Student: The target is a DUF1798 domain-containing protein from Staphylococcus auricularis: MIETLDQLLALLTTMSQTYERAKKEGDFDFFEVVQPFAEKVDQTLDQFKTFNKEVVRLPYMNQTKFDLLIENMKALSVECHFQRTSRKLFTEKLKATHYDLNYIKRNEL

The starting binder is an 80-residue minibinder: MSKRSRRQARLARLRPKILRAMPVVVEEVREERRANPSMTNREFVQKIISALMEEFGDEDGGRVIVSELSMKYYKELEAQ

The two are predicted to dock like this:
Amino acid sequence: MIETLDQLLALLTTMSQTYERAKKEGDFDFFEVVQPFAEKVDQTLDQFKTFNKEVVRLPYMNQTKFDLLIENMKALSVECHFQRTSRKLFTEKLKATHYDLNYIKRNEL
Amino acid sequence: MSKRSRRQARLARLRPKILRAMPVVVEEVREERRANPSMTNREFVQKIISALMEEFGDEDGGRVIVSELSMKYYKELEAQ
Repeated sequence: MIETLDQLLALLTTMSQTYERAKKEGDFDFFEVVQPFAEKVDQTLDQFKTFNKEVVRLPYMNQTKFDLLIENMKALSVECHFQRTSRKLFTEKLKATHYDLNYIKRNEL
Repeated sequence: MSKRSRRQARLARLRPKILRAMPVVVEEVREERRANPSMTNREFVQKIISALMEEFGDEDGGRVIVSELSMKYYKELEAQ
């Protein structure tokens, strides 16, 4: 589980960097950049889903929060590539996802 | 209504709008493809993505839904 959490945290760092480039330079190519990155995130999230039971047992976790974490990570993986993505909404999702992943990492069994 | 519940309500309304728009956009680009038969499936779907992103991209969750639906369609085209 720690290896998968570290991969997800590294992908979040990439998403933050990608978003700053999109804001400065414009949208990324969908088939060459967006889709391959989104697929990598989806594959890593599929690995993370195998820990569903362990994560929802943690204090302050439940199935709804786990599902939202997955959904937010998927959304960020696409949204970070577009200049018109709201900075406020992107930043809120990114911070929430980052907090949740670090919480799980600190409390893993 | 919680922030999560309001978001889910918005997505539930947005997805049907995109589903209704997608066949119209597909047919518009298909007319272009008939005039340009060298257009690949990738180029065809890219034009569909661009049109749907222009219409729905500013809605929270619109880019994700457009991406998902368009890639599903692309995979169906590649399987033919």

Where do they meet?

Tutor: The binder's second and third helices lie against target F30, F31 and F82. Its first helix reaches target T64 and E71, and its acidic loop faces target R84 and K93. Nothing here is measured: all structures and binding effects are computed predictions.

Student: Binder Q8 hydrogen-bonds to target E71, and binder Y74 rests against target F31. Does Q8R with Y74E sacrifice predicted binding strength?

Tutor: Yes, predicted strength drops. R8 forms a salt bridge with target E71 and E74 still meets target F31, but a carboxylate probably suits that ring less well than tyrosine. Binder D60 also loses its bridge to target K93. The starting design remains the parent sequence.

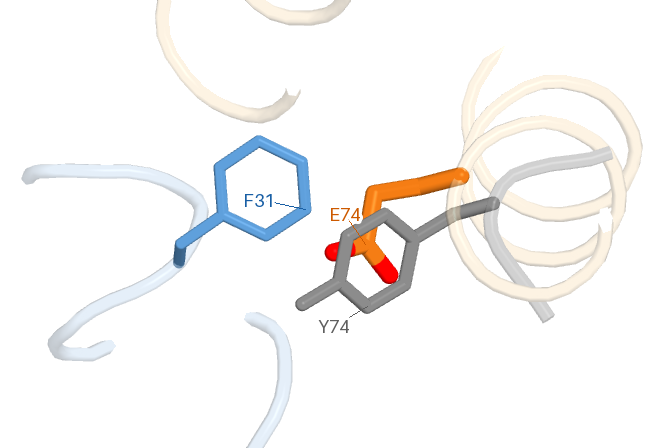
Y74E beside target F31, with the old side chain gray, the new one orange and target residues blue. Here and below, any dashes link polar atoms that lie close in one sampled model; only those that persist from model to model count as bonds in the text.

Student: Binder R7 pairs with target E71 near K93, while binder D60 pairs with target K93 near E79. True or false: R7Y with D60K weakens predicted binding.

Tutor: True, it is predicted to be weaker. Y7 only grazes target A75, K60 finds no lasting partner, and binder E54 loses its bridge to target R84. The lost charge pairs may explain it.

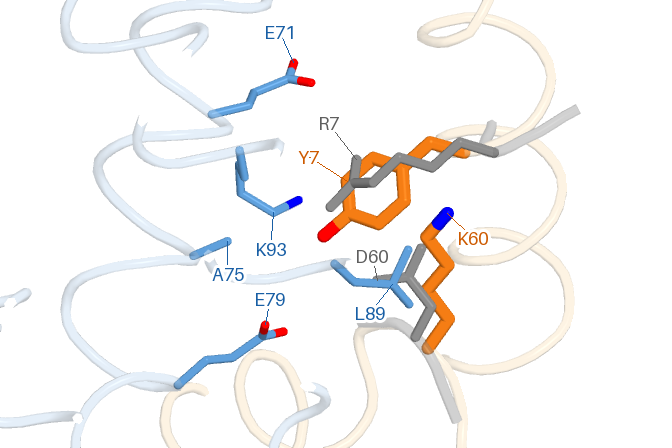
R7Y and D60K with target E71, A75, E79, L89 and K93.

Student: Binder D58 forms a salt bridge with target R84, and Y74 meets target F31. Is the D58T, Y74M mutant predicted to strengthen or weaken binding?

Tutor: Predicted to weaken it greatly. M74 keeps contact with target F31, but uncharged T58 lets go of target R84. Either losing that bridge or losing the tyrosine ring could be responsible.

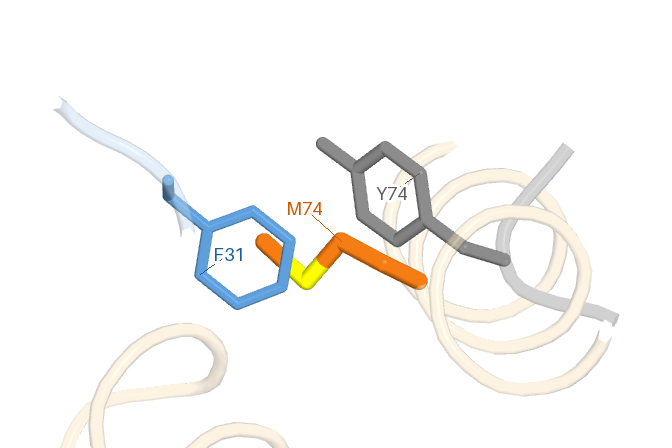
Y74M beside target F31.

Student: Binder R4 touches target T64, and binder M71 lies against target F30, F31 and Q35. Is R4E with M71L a predicted gain of affinity?

Tutor: No, predicted affinity is about unchanged, so the parent sequence stays. E4 sits near the like-charged target E71, L71 reaches only target Q35, and binder D60's bridge to target K93 disappears. Apparently those lost contacts are not essential.

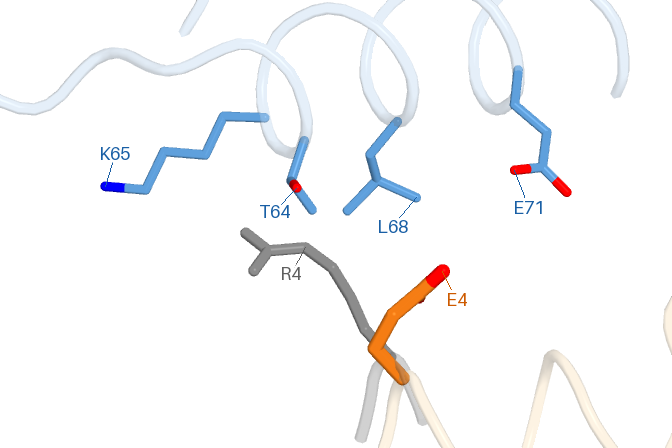
R4E with target T64, K65, L68 and E71.

Student: Binder V45 and Y74 both touch target F31. Would ordering V45M with Y74V be expected to give me a better binder?

Tutor: No, a worse one is predicted. Both new residues still touch target F31, while binder Q8 and D60 lose their polar links. Valine may cover the ring less well than tyrosine, though the methionine could also contribute.

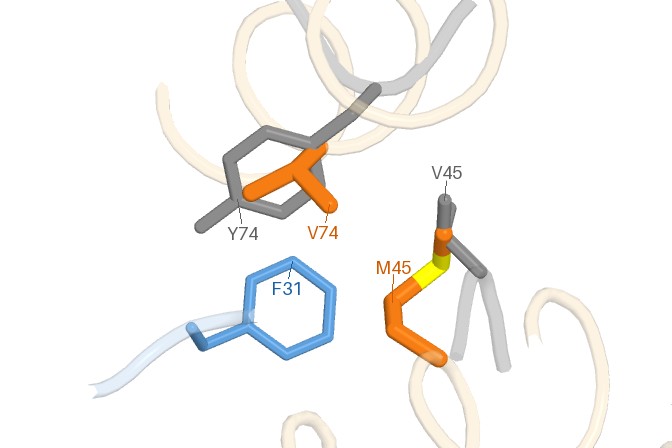
V45M and Y74V around target F31.

Student: Binder M53 leans on target F82, and binder Y73 has no regular target partner. Can M53F with Y73H be regarded as beneficial for predicted engagement?

Tutor: Yes, it is predicted to be beneficial, and becomes the parent sequence. F53 touches both target F30 and F82, while H73 stays out of contact. Binder R7 gains a hydrogen bond to target N72, and binder V64 reaches target V78. An aromatic ring plausibly fits well between the phenylalanines, but neither replacement is tested alone.

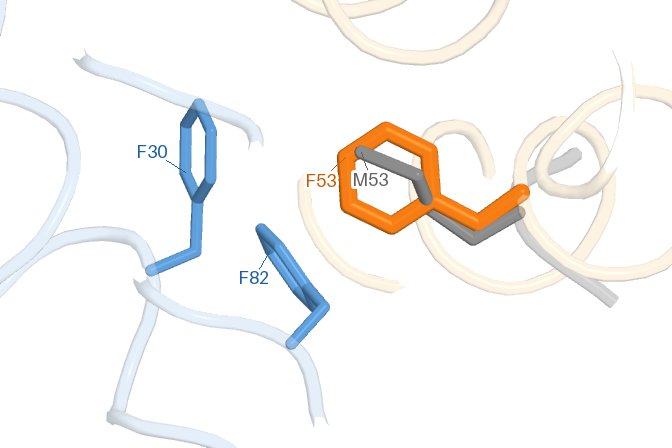
M53F with target F30 and F82.

Student: In this parent sequence, R4 touches target K65 and L68 and pairs with D100. Binder R63 lies against target F82, near R84, and hydrogen-bonds to T85. Does R4D with R63W sacrifice predicted strength?

Tutor: Yes, predicted strength falls sharply. The binder cannot be placed reliably, so its new contacts are unknown. Tryptophan may be too bulky here, and aspartate could repel target D100.

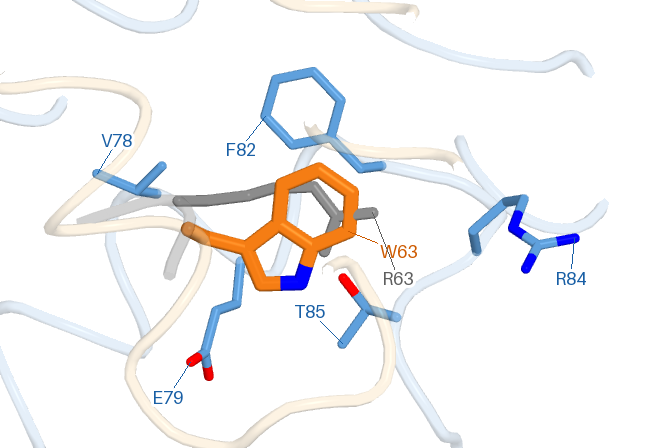
R63W with target V78, E79, F82, R84 and T85.

Student: Binder R7 hydrogen-bonds to target N72, and R63 meets target F82 and T85. True or false: R7E with R63E makes a weaker predicted binder.

Tutor: True, it is predicted to be far weaker, again with no trustworthy arrangement. Glutamate might look attractive near target K93 or R84, but acidic target residues E71 and E79 are also nearby, and a carboxylate probably suits target F82 poorly.

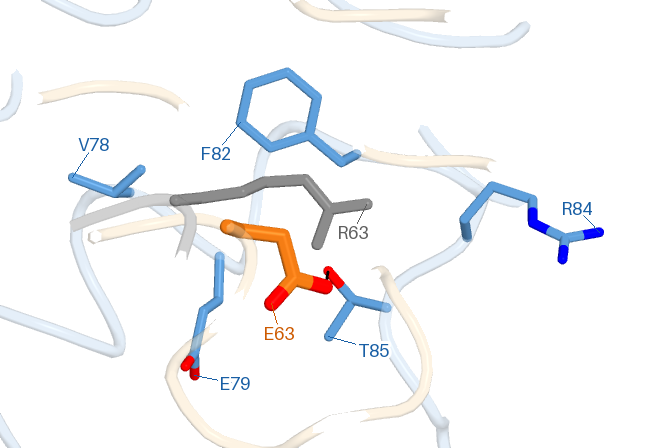
R63E with target V78, E79, F82, R84 and T85.

Student: Binder R63 rests on target F82, and Y74 on target F31. Is R63A with Y74N predicted to strengthen or weaken binding?

Tutor: Predicted to weaken it substantially, and the binder shifts position. A63 touches target E79 instead of F82, while N74 stays by target F31. Both side chains are smaller, which probably leaves the target's rings less well covered.

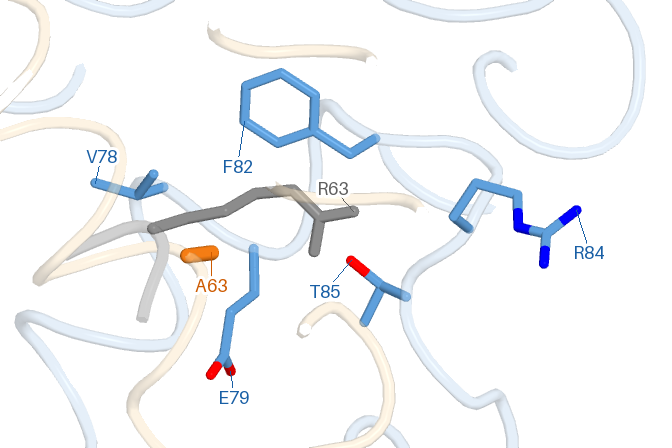
R63A with target V78, E79, F82, R84 and T85.

Student: Binder R63 meets target F82 and T85 near R84, and binder V64 touches target A75 and V78. Is R63L with V64P a predicted gain of affinity?

Tutor: Yes, predicted affinity improves, and both replacements enter the parent sequence. L63 nestles against target F82 and R84, while P64 adds target E79 to valine's contacts. Leucine likely keeps nonpolar coverage while removing a positive charge beside R84. Proline may be accommodated because it sits early in the third helix.

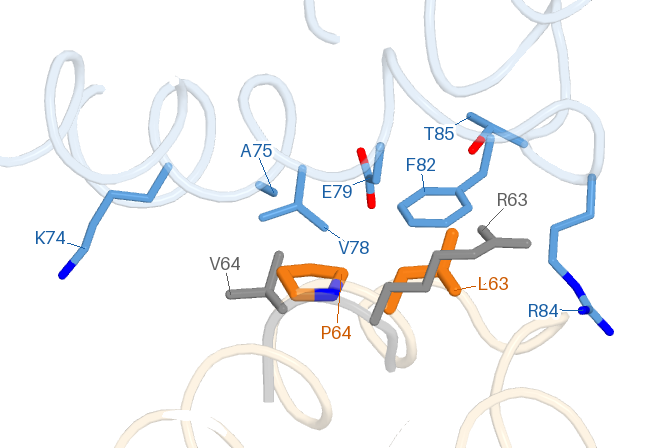
R63L and V64P with target K74, A75, V78, E79, F82, R84 and T85.

Student: Binder R4 now touches target L68, and L63 lies against target F82 and R84. Would ordering R4T with L63N be expected to give me a better binder?

Tutor: No, a much worse one is predicted, with no dependable placement. Asparagine is close to leucine in size but polar, which suggests that position 63 needs nonpolar surface. A contribution from T4 cannot be excluded.

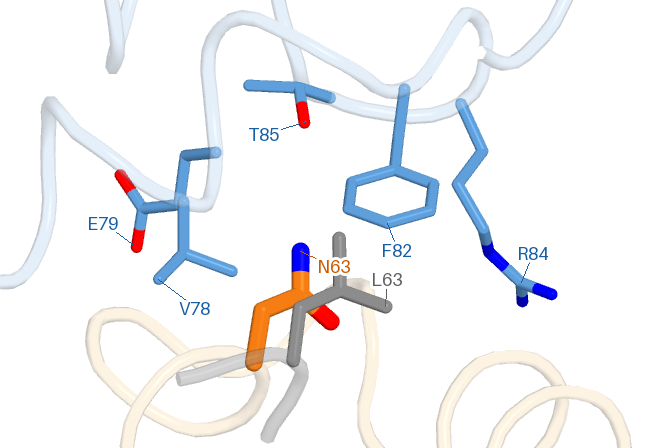
L63N with target V78, E79, F82, R84 and T85.

Student: Binder D58 still pairs with target R84, and Y74 still meets target F31. Can D58Q with Y74Q be regarded as beneficial for predicted engagement?

Tutor: No, it is predicted to be strongly detrimental. Q58 only brushes target R84, while Q74 touches target F31 and hydrogen-bonds to Q35. That bond apparently cannot make up for removing the charge and the ring, the same features lost in D58T with Y74M.

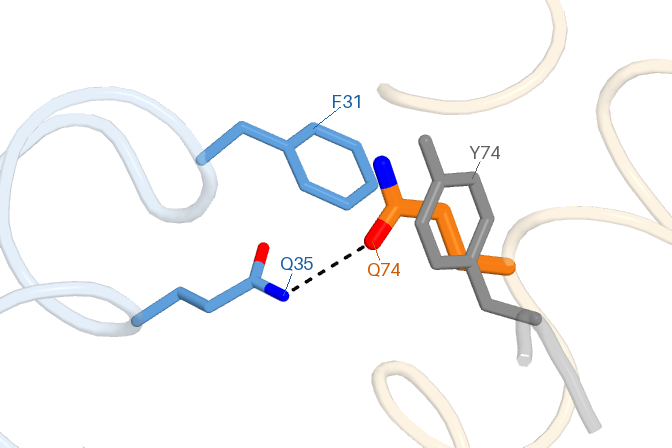
Y74Q with target F31 and Q35.

Student: Binder R42 lies against target F31 and pairs with E32, while binder P64 touches target A75, V78 and E79. Does R42K with P64V sacrifice predicted strength?

Tutor: No, predicted strength is roughly preserved, and the parent sequence stays. K42 keeps target F31 without the salt bridge, and V64 keeps target A75 and E79. Neither that bridge nor the proline seems essential, which points toward L63 as the source of the earlier gain.

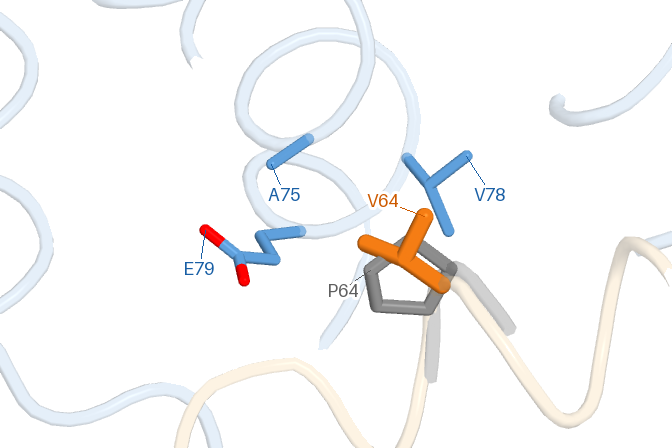
P64V with target A75, V78 and E79.

Student: Binder R42 meets target F31 and E32, and binder F53 touches target F82. True or false: R42A with F53Y weakens predicted binding.

Tutor: True, it is predicted to be much weaker. A42 and Y53 still touch target F31 and F82, respectively. The bridge to target E32 goes, but its loss was tolerated with lysine, so the contacts alone don't explain this. Alanine may be too short, or tyrosine's hydroxyl may be awkward to bury.

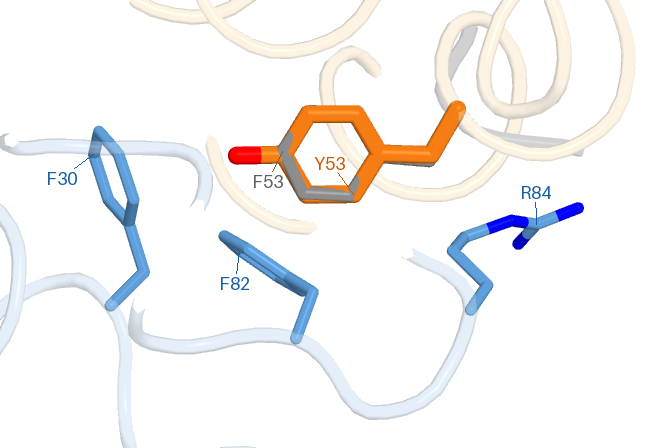
F53Y with target F30, F82 and R84.

Student: Binder R4 touches target L68, while binder V25, in the first helix, makes no sustained target contact. Is R4Y with V25A predicted to strengthen or weaken binding?

Tutor: Neither; predicted binding stays about the same, so the parent sequence is kept. Y4 also rests on target L68, and A25 remains out of contact. Position 4 seems tolerant, which makes position 63 the likelier cause when both changed together.

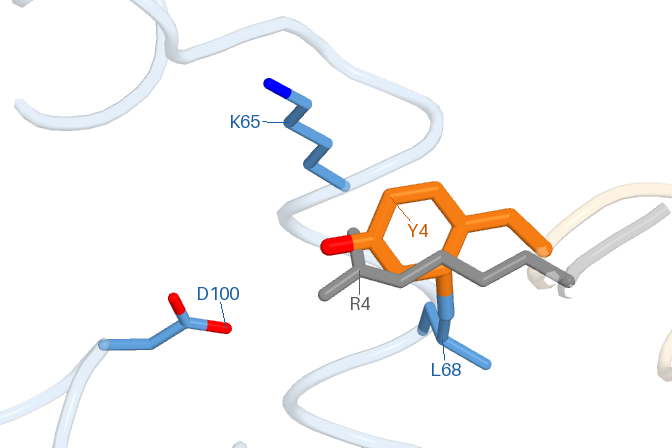
R4Y with target K65, L68 and D100.

Student: Binder R42 meets target F31 and E32, while binder V66 has no persistent target partner. Is R42K with V66P a predicted gain of affinity?

Tutor: No, predicted affinity drops steeply, and no reliable complex emerges. R42K was tolerated earlier, so suspicion falls on P66. Deeper into the third helix than position 64, proline probably disrupts backbone hydrogen bonding.

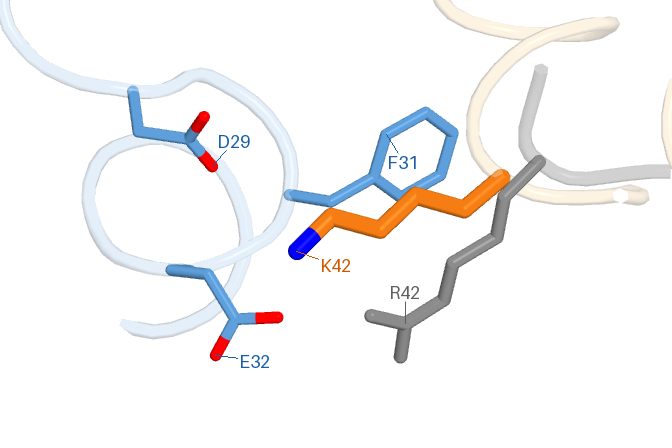
R42K, laid onto the parent sequence's pose, with target D29, F31 and E32.

Student: Which design is best overall?

Tutor: The one carrying M53F, R63L, V64P and Y73H, which is predicted to bind better than the start, with a confidently modelled interface: MSKRSRRQARLARLRPKILRAMPVVVEEVREERRANPSMTNREFVQKIISALFEEFGDEDGGLPIVSELSMKHYKELEAQ

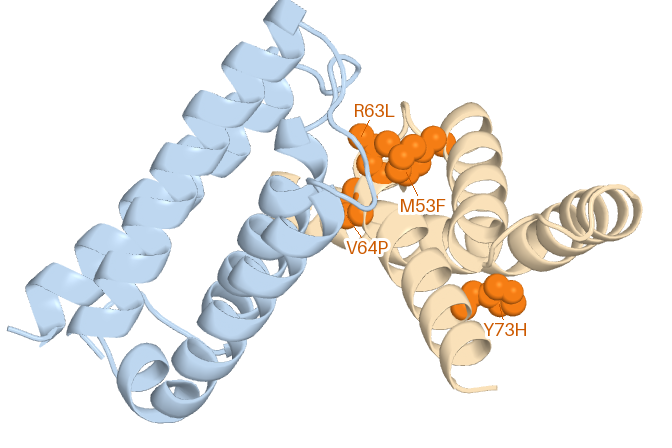
The final complex, with the target pale blue, the binder pale orange and side chains that differ from the start as orange spheres.

Student: What does this target want from a binder?

Tutor: The predictions favor nonpolar coverage of target F30, F31 and F82. Against F82, they favor phenylalanine at binder position 53 and leucine at 63, with proline or valine at 64 beside target A75. Binder V45, I49, S67, M71 and Y74 cover F30 and F31. Tyrosine at 74 looks worth keeping, since every mutant replacing it fares worse. The predictions also favor a long basic side chain at binder 42 and aspartates at 58 and 60, facing target R84 and K93, while position 4 has more freedom.

They disfavor tiny, very bulky, acidic or short polar residues at binder 63, removing the charge at 58, and proline well inside the third helix. Because every mutant carries paired replacements, each of these single-position preferences remains an inference.